# Shaping a minibinder against a DUF934 protein

The target is a DUF934 domain-containing protein from a Rhodospirillales bacterium; the sequence used here may be just one domain of it. The binding site is mostly helical, with a few loop residues, and mixes hydrophobic patches with charged side chains. The binder is a 64-residue protein with three helices.

Target sequence: MPLLRNGHIALDQWVAVGDDEALPEDAPIIVSLARWQTERGKLVDEYRQIGIRLKGGDQASDIANDLPYFDLIAIEFASVADGRGYSTARLLRGRHDFTGELRAVGHIIRDVFPFLHRCGFDAVETRNERDAKAWRESVGAIKITYQPATDKRLPTTVLRHLSNAVAAE

Starting binder: SDSEKKIKVFEEMIKNFLKEFQNSDNMSEEEKEAHKEVLIDLIEYYVELSGDPSAYDKFVSYFQ

Folding the sequences together gives this model.
């Protein structure tokens, strides 16, 4: 999978390690949350560069106390319309001040690149090297400044509807 | 068209966020706030893409 980072096609030095795969000796590794939770001590002792892969059900709170260990967080999108990864990214960058590489993987299309940037992603795995230009162009596509959203920014009709939907739970 | 497809992608994302709010029993308050922030940003971006100032009414209709 081609990697786009900082608007360019990049050589990916990271090795994504499957849960049943042997850990490589000479590479930065990306492991699942589950593997991190069972092998944390060994991984910290043996590796200088550790990344973690989060999938749709994994949340920022699941790794908040461990963030200093990670140089990279990969967020897997289960489908193009799955929005959970955007919220996780926003929490990691905003509330938890994660400064490492934040990578989008899985079901990613170029149409969402501007929004990925807005949420704090700085790398994306893509199926197509032609997407590198779109990634570079997405940096300035959304002019809305980053800050926590407030109810006051939405029209009253939308806010009322959101309140009713939550209350019906 | 490519513009039409892009607009539909963001429409589906907004629908999914609204659905997730309806099913948010297991979300912490931090997660709910982050979801709300993303939803606001998605709607604002959708309005920019579509050029349709009435786009907010479209999303209200999914709860009627």
């Amino acid at each position: 999978m081609p990697l786009l980072r900082n608007g360019h096609i990049a050589l990916d030095q990271w090795v994504a390690v499957g849960d049943d795969e042997a850990l490589p000796e000479d590479a930065p590794i990306i492991v699942s949350l589950a593997r991190w939770q069972t092998e944390r001590g060994k991984l910290v002792d043996e590796y200088r560069q550790i990344g973690i892969r989060l999938k749709g059900g994994d949340q920022a709170s699941d790794i908040a106390n461990d963030l200093p260990y990670f140089d990279l967080i990969a967020i897997e999108f289960a489908s193009v319309a799955d929005g959970r990864g955007y919220s996780t990214a926003r929490l990691l960058r905003g509330r938890h001040d994660f400064t490492g590489e934040l990578r989008a993987v899985g079901h990613i299309i170029r149409d969402v690149f501007p929004f990925l940037h807005r949420c704090g992603f700085d790398a994306v795995e893509t199926r197509n090297e032609r997407d590198a230009k779109a990634w570079r162009e997405s940096v300035g596509a959304i002019k809305i400044t980053y800050q926590p959203a407030t109810d006051k920014r939405l029209p009253t009709t939308v806010l009322r509807h959101l309140s009713n939907a939550v209350a019906a739970e | 068209s490519d513009s039409e497809k892009k607009i539909k992608v963001f429409e589906e994302m907004i629908k999914n966020f609204l659905k997730e709010f309806q099913n948010s029993d297991n979300m912490s308050e931090e997660e709910k706030e982050a979801h709300k922030e993303v939803l606001i940003d998605l709607i604002e971006y959708y309005v920019e893409l579509s050029g349709d100032p009435s786009a907010y009414d479209k999303f209200v209709s999914y709860f009627q």

The site centers on two stretches of the target, V80 to H96 and I109 to R118. Swaps are always in the binder, and any residue numbered above 64 belongs to the target. Each mutant is built on, and compared with, the baseline, meaning the best design so far. All structures and binding changes here are computed predictions, not measurements.

## Around target F115 and D111

As far as predicted binding goes, S24T/E30P/L42K is strongly detrimental. Loop position 24 stays clear of the target. In helix 2, proline at 30 forfeits a salt bridge to target R95 and a hydrogen bond to H96, while lysine at 42 brings a charge against aromatic Y86 and F115. Either could be costly, but this mutant cannot separate them.

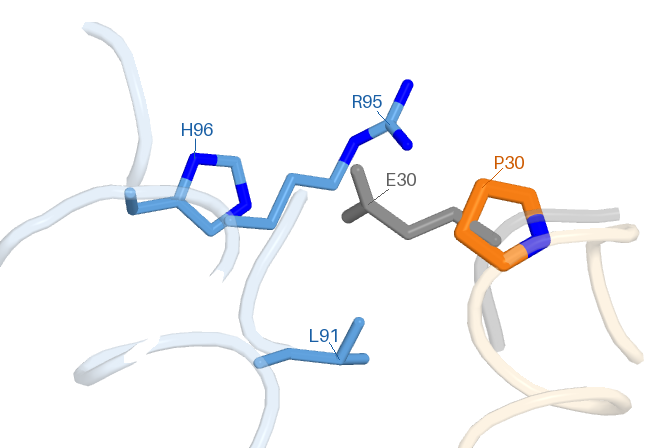
E30P near target L91, R95 and H96, with the old side chain in gray, the new one in orange and target residues in blue. In every panel, a dashed line is a polar contact in that particular model; only those that persist from model to model count as bonds in the text.

The modeled complex suggests that F10Y tightens binding. This helix 1 ring still rests on target F115, but now also touches D111 and hydrogen-bonds to its backbone. The added hydroxyl plausibly supplies a polar anchor without sacrificing aromatic packing. F10Y enters the baseline.

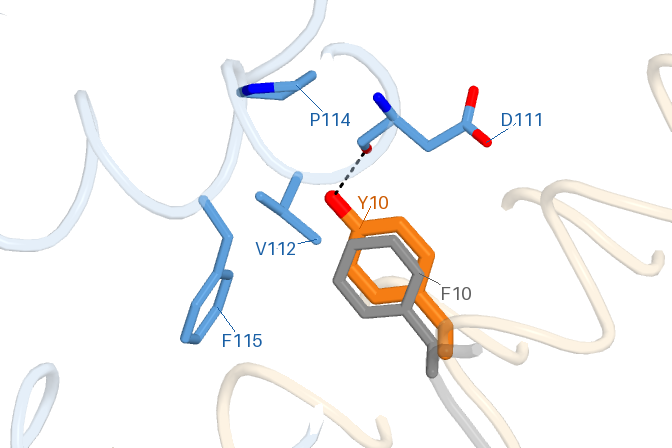
F10Y beside target D111, V112, P114 and F115.

For binding, K5R is predicted to be inconsequential. Lysine at this helix 1 position has no lasting contact, whereas arginine forms a salt bridge with target D111. Exposed ion pairs compete with water, which may explain the lack of gain. The baseline keeps lysine.

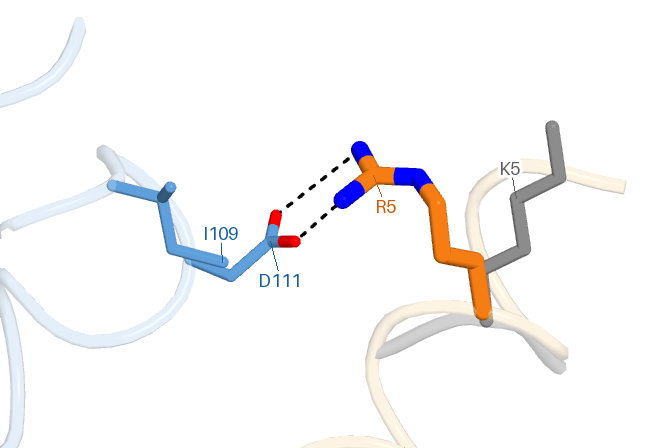
K5R with target I109 and D111.

L42Y likely makes a far looser binder. Both side chains lie against target F115, although binder N16 loses its hydrogen bond to the A81 backbone. The contacts hardly explain so large a drop; perhaps a bulky, polar-tipped ring fits poorly where leucine sits. The swap is discarded.

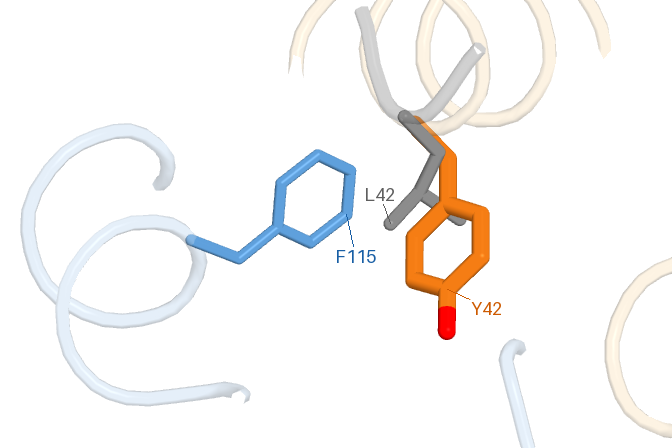
L42Y next to target F115.

## The target's 80s stretch and the interface rim

For the F17M mutant, binding probably persists unchanged. Phenylalanine in helix 1 covers target G83 and Y86, while methionine reaches only G83. A flexible hydrophobic chain seems adequate in this baseline, but offers no advantage, so F17 stays.

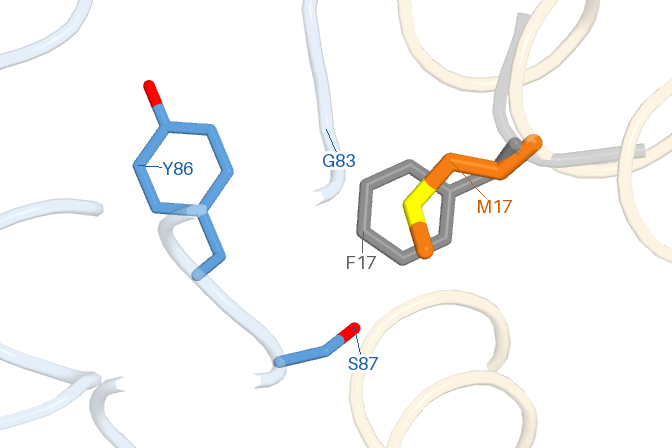
F17M with target G83, Y86 and S87.

If F63H is introduced, the predicted verdict is no change. Phenylalanine at the end of helix 3 touches target A165, and histidine makes no stable contact. That peripheral packing apparently contributes little, and the baseline stands.

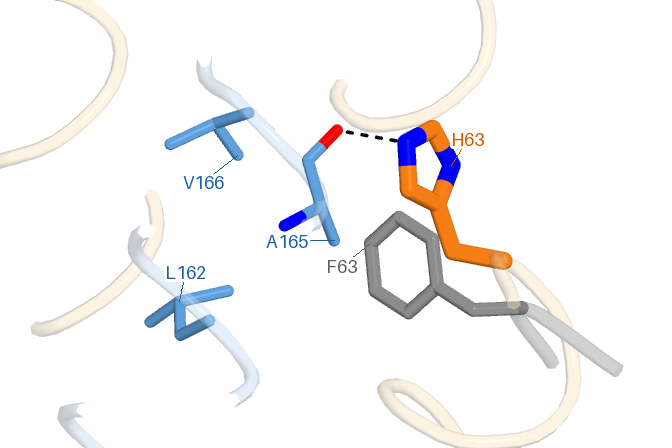
F63H near target L162, A165 and V166.

Where modeled binding is concerned, M13Q/E30R/L42M is very damaging. Methionine at 13, in helix 1, nestles among target A81, Y86 and V112; glutamine trades that packing for a hydrogen bond to the V80 backbone. Arginine at 30 sets a positive charge beside target R95, and methionine at 42 touches Y86 as well as F115. Lost hydrophobic contact and charge repulsion are both plausible causes, neither isolated here.

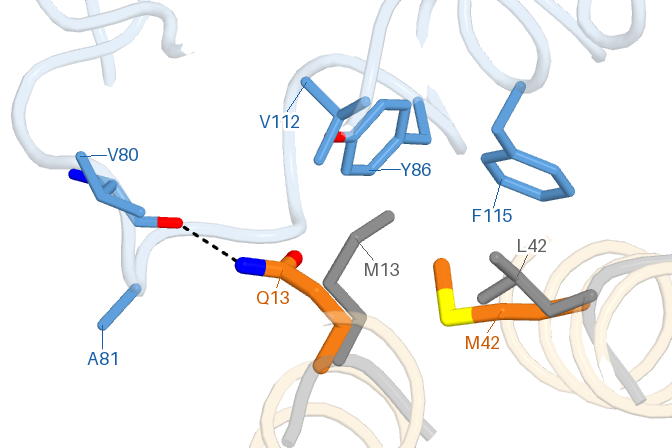
M13Q and L42M among target V80, A81, Y86, V112 and F115.

The model suggests that K6S/F17M/E48G leaves binding about where it is. Serine at 6 keeps lysine's contact with target D111 and adds a hydrogen bond, methionine at 17 again lets go of Y86, and position 48 engages nothing in either form. Small effects could be canceling, and none of these swaps is kept.

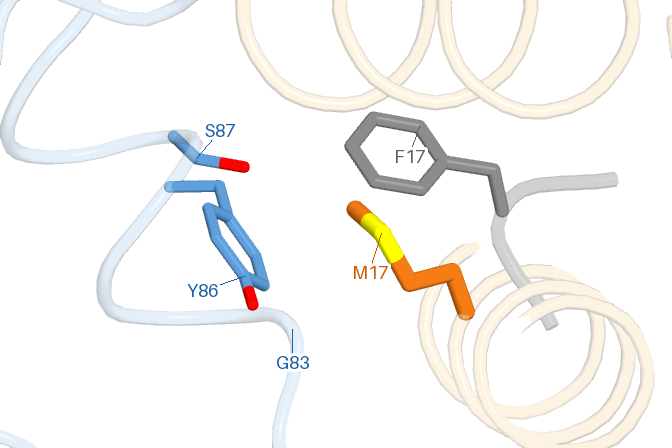
F17M beside target G83, Y86 and S87.

Y10L/F17Q/V38Q is expected to harm binding. Leucine at 10 retains target F115 but cannot hydrogen-bond to the D111 backbone. Glutamine at 17 loses Y86, and glutamine at 38, in helix 2, gains a hydrogen bond to R90 while leaving F115. Together they thin the hydrophobic center of the interface, a likely cost that cannot be pinned on one swap.

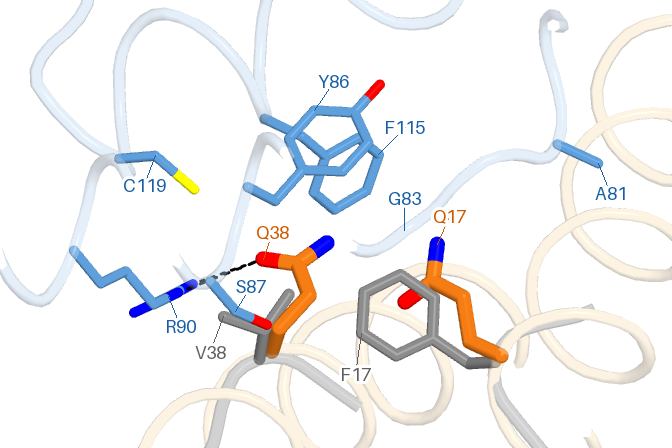
V38Q and F17Q around target G83, Y86, S87, R90 and F115.

## Along binder helix 2

I40V likely makes the binder neither tighter nor looser. Isoleucine meets target T150 and L154, outside the main site, and the shorter valine keeps only L154. The missing methyl group seems to matter little, and I40 remains.

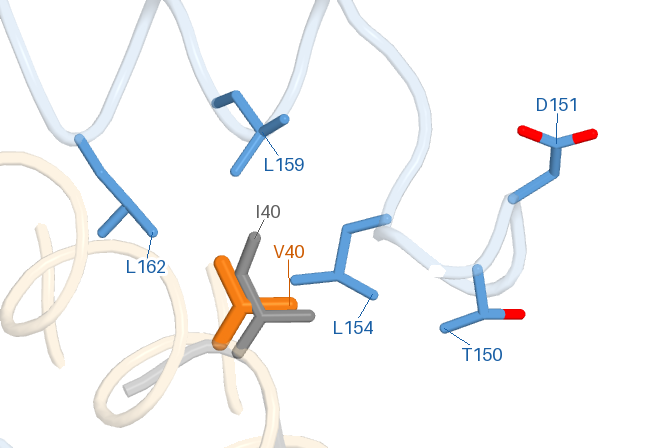
I40V near target T150, D151, L154, L159 and L162.

With K36L, binding probably holds steady. Lysine's salt bridge to target D151 gives way to leucine packing against L162. The two interactions may be of similar worth, or both may be minor. The baseline is unchanged.

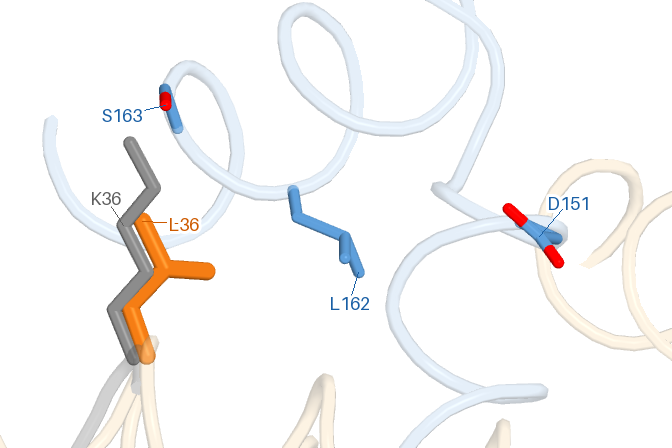
K36L with target D151, L162 and S163.

Introduce H35F, and the prediction is improved binding. Histidine lies over target G83, R84 and S87 and hydrogen-bonds to S87. Phenylalanine covers the same residues without that bond, and binder F17 gains contact with target A81 and D82. Glycine leaves the helix surface open, which may suit a nonpolar ring better than a polar one. H35F joins F10Y in the baseline.

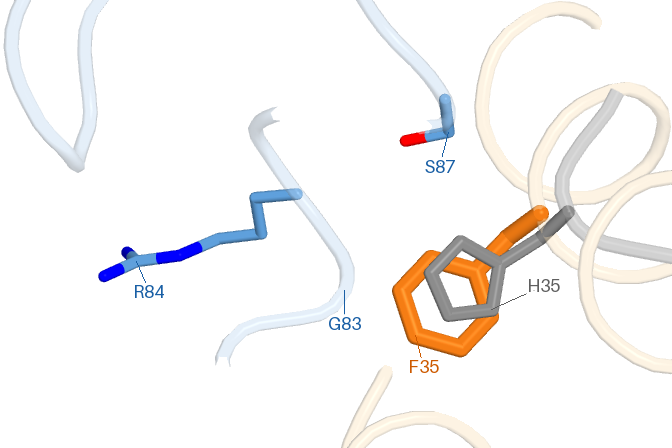
H35F over target G83, R84 and S87.

## Across the central face

In this baseline, F17M is detrimental to predicted binding. Phenylalanine now spans target A81, D82, G83 and Y86, whereas methionine still reaches only G83. The previously neutral swap seems to have more to lose with F35 present: a substitution's effect depends on its neighbors. F17 stays.

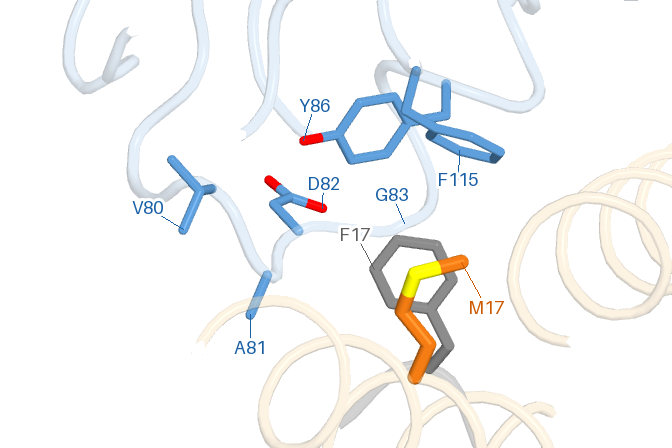
F17M among target V80, A81, D82, G83, Y86 and F115.

The modeled complex indicates that Y10E greatly loosens binding. Glutamate only grazes target D111 and V112, giving up both the backbone hydrogen bond and the packing on F115. It also brings a negative charge toward an aspartate. The result supports keeping an aromatic ring here.

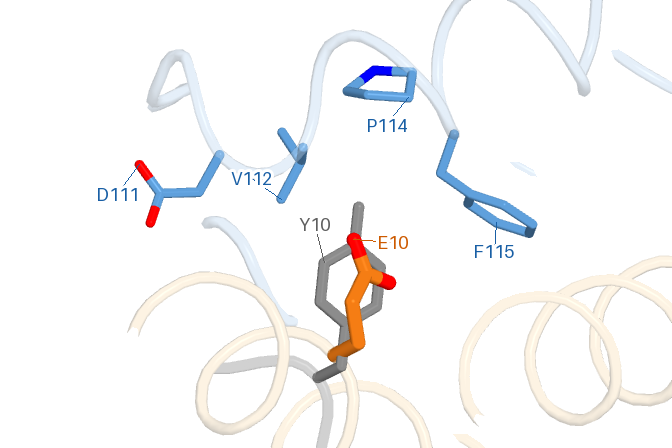
Y10E beside target D111, V112, P114 and F115.

For binding, E30A/K36N/L42F is computed to be harmful. Alanine at 30 loses target L91 and the salt bridge to R95, position 36 goes from brushing S163 to no lasting contact, and phenylalanine at 42 touches both Y86 and F115. The binder also shifts on the target, with M13 leaving Y86 and V38 leaving F115. Crowding at 42 could be responsible, though the swaps are not separated.

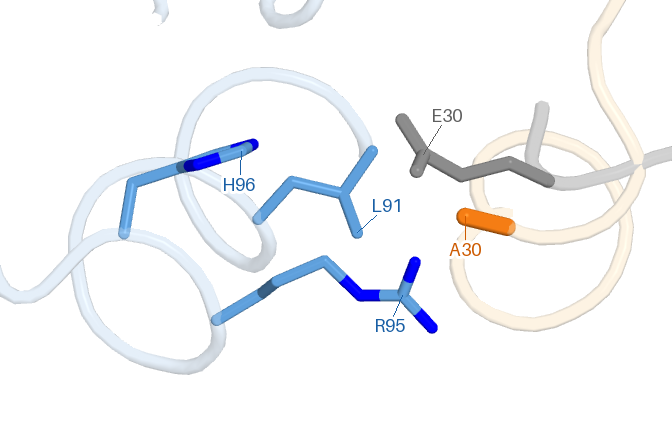
E30A near target L91, R95 and H96.

## The charged and polar borders

K5R, applied to the baseline carrying F35, likely leaves the binder no tighter and no looser. Arginine again reaches target D111 where lysine makes no contact, but it also approaches positively charged R110. Attraction and repulsion may offset each other, although the swap is also neutral without that R110 contact. It is not adopted here.

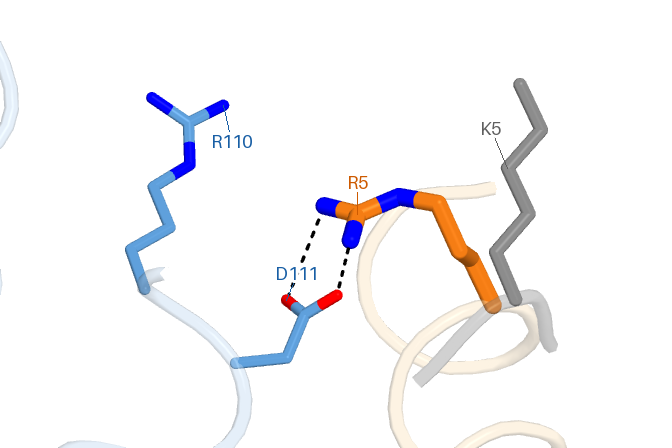
K5R with target R110 and D111.

For the V60H mutant, binding probably stays much the same. Valine in helix 3 leans on target H161, which histidine scarcely reaches. As at position 63, this helix seems able to give up a contact cheaply. The baseline keeps valine.

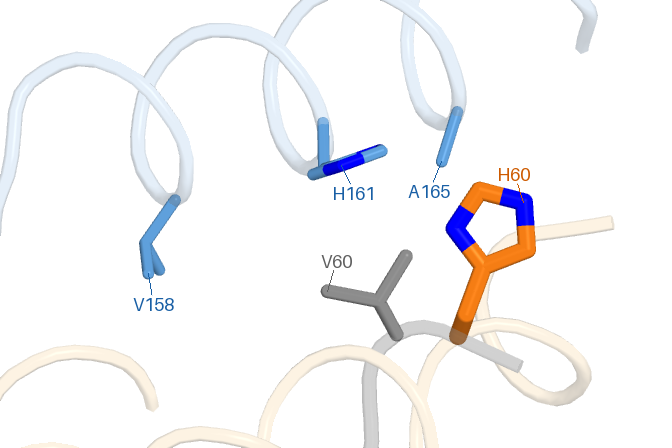
V60H near target V158, H161 and A165.

If E30L/F35Y/E44D is introduced, the expected result is impaired binding. Leucine at 30 preserves packing on target L91 and R95 but cannot form the salt bridge. Tyrosine at 35 loses R84, and the shorter aspartate at 44 loses both the packing and the backbone hydrogen bond at L154. Any of these helix 2 losses could contribute.

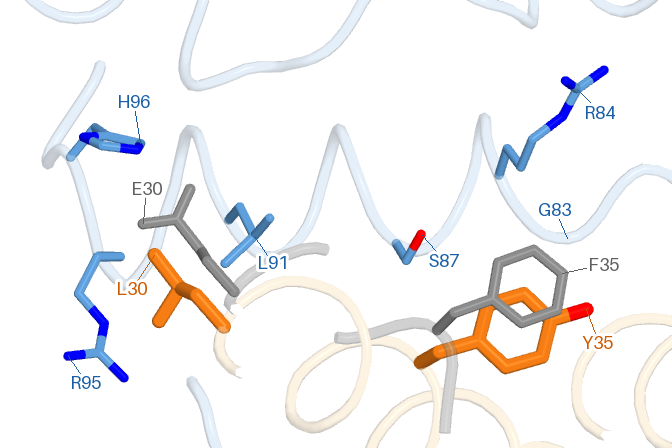
F35Y and E30L along target G83, R84, S87, L91, R95 and H96.

As far as predicted binding goes, K5R/E20Q/F59Y is beneficial. In helix 1, glutamate at 20 sits near the like charge of target D82. Glutamine hydrogen-bonds to D82 instead, while preserving the packing and the bond to the G83 backbone. Arginine at 5 again pairs with D111 near R110, and binder position 59 stays off the target. Since K5R alone is neutral, relief of repulsion at 20 is the likeliest explanation, though E20Q is not tested alone. All three swaps are kept.

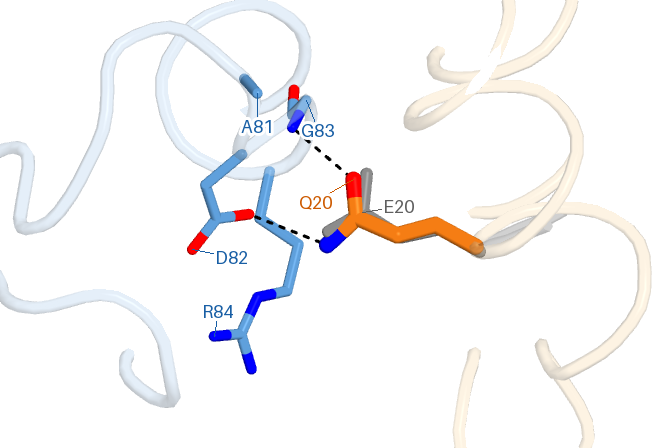
E20Q beside target A81, D82, G83 and R84.

## What this target wants

The best design overall carries K5R/F10Y/E20Q/H35F/F59Y. It is predicted to bind far better than the starting binder, and its modeled interface is a confident one.

Final binder: SDSERKIKVYEEMIKNFLKQFQNSDNMSEEEKEAFKEVLIDLIEYYVELSGDPSAYDKYVSYFQ

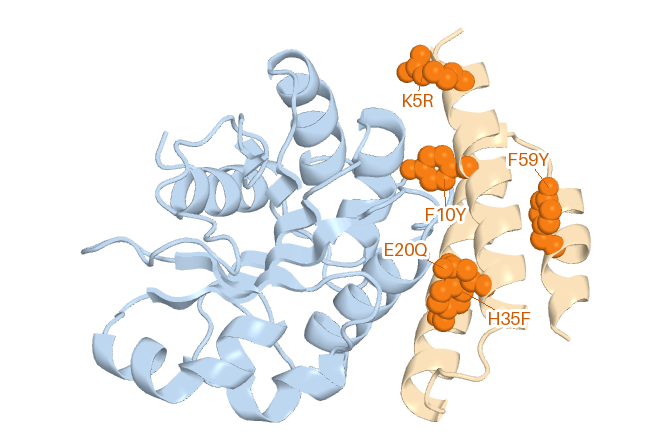
The whole final complex, with the target in pale blue, the binder in pale orange and side chains that differ from the start as orange spheres.

The predictions favor a hydrophobic center on binder helices 1 and 2, covering target Y86, V112 and F115. Position 10 does best as tyrosine, combining ring packing with a hydrogen bond to the D111 backbone. Phenylalanines at 17 and 35 cover the surface around G83. Leucine is preferred at 42, where every mutant carrying a replacement fares worse, though only tyrosine is tested alone. M13 and V38 complete this center, and appear best left nonpolar on the evidence of combined swaps.

Around the center, the models favor matching the target's charges. Binder E30 pairs with R95, E37 and D41 with R90, and E48 with R118, while neutral glutamine at 20 suits D82. E30 is only ever replaced alongside other swaps, but all those mutants lose ground. Rim positions 36, 40, 60 and 63 tolerate the swaps tried, and an extra salt bridge from position 5 brings no predicted gain by itself.

The predictions argue against an acid at 10, a bulky ring at 42 and methionine at 17 once F35 is present. More tentatively, they disfavor polar side chains in the hydrophobic center and like charges facing target D82 or R95.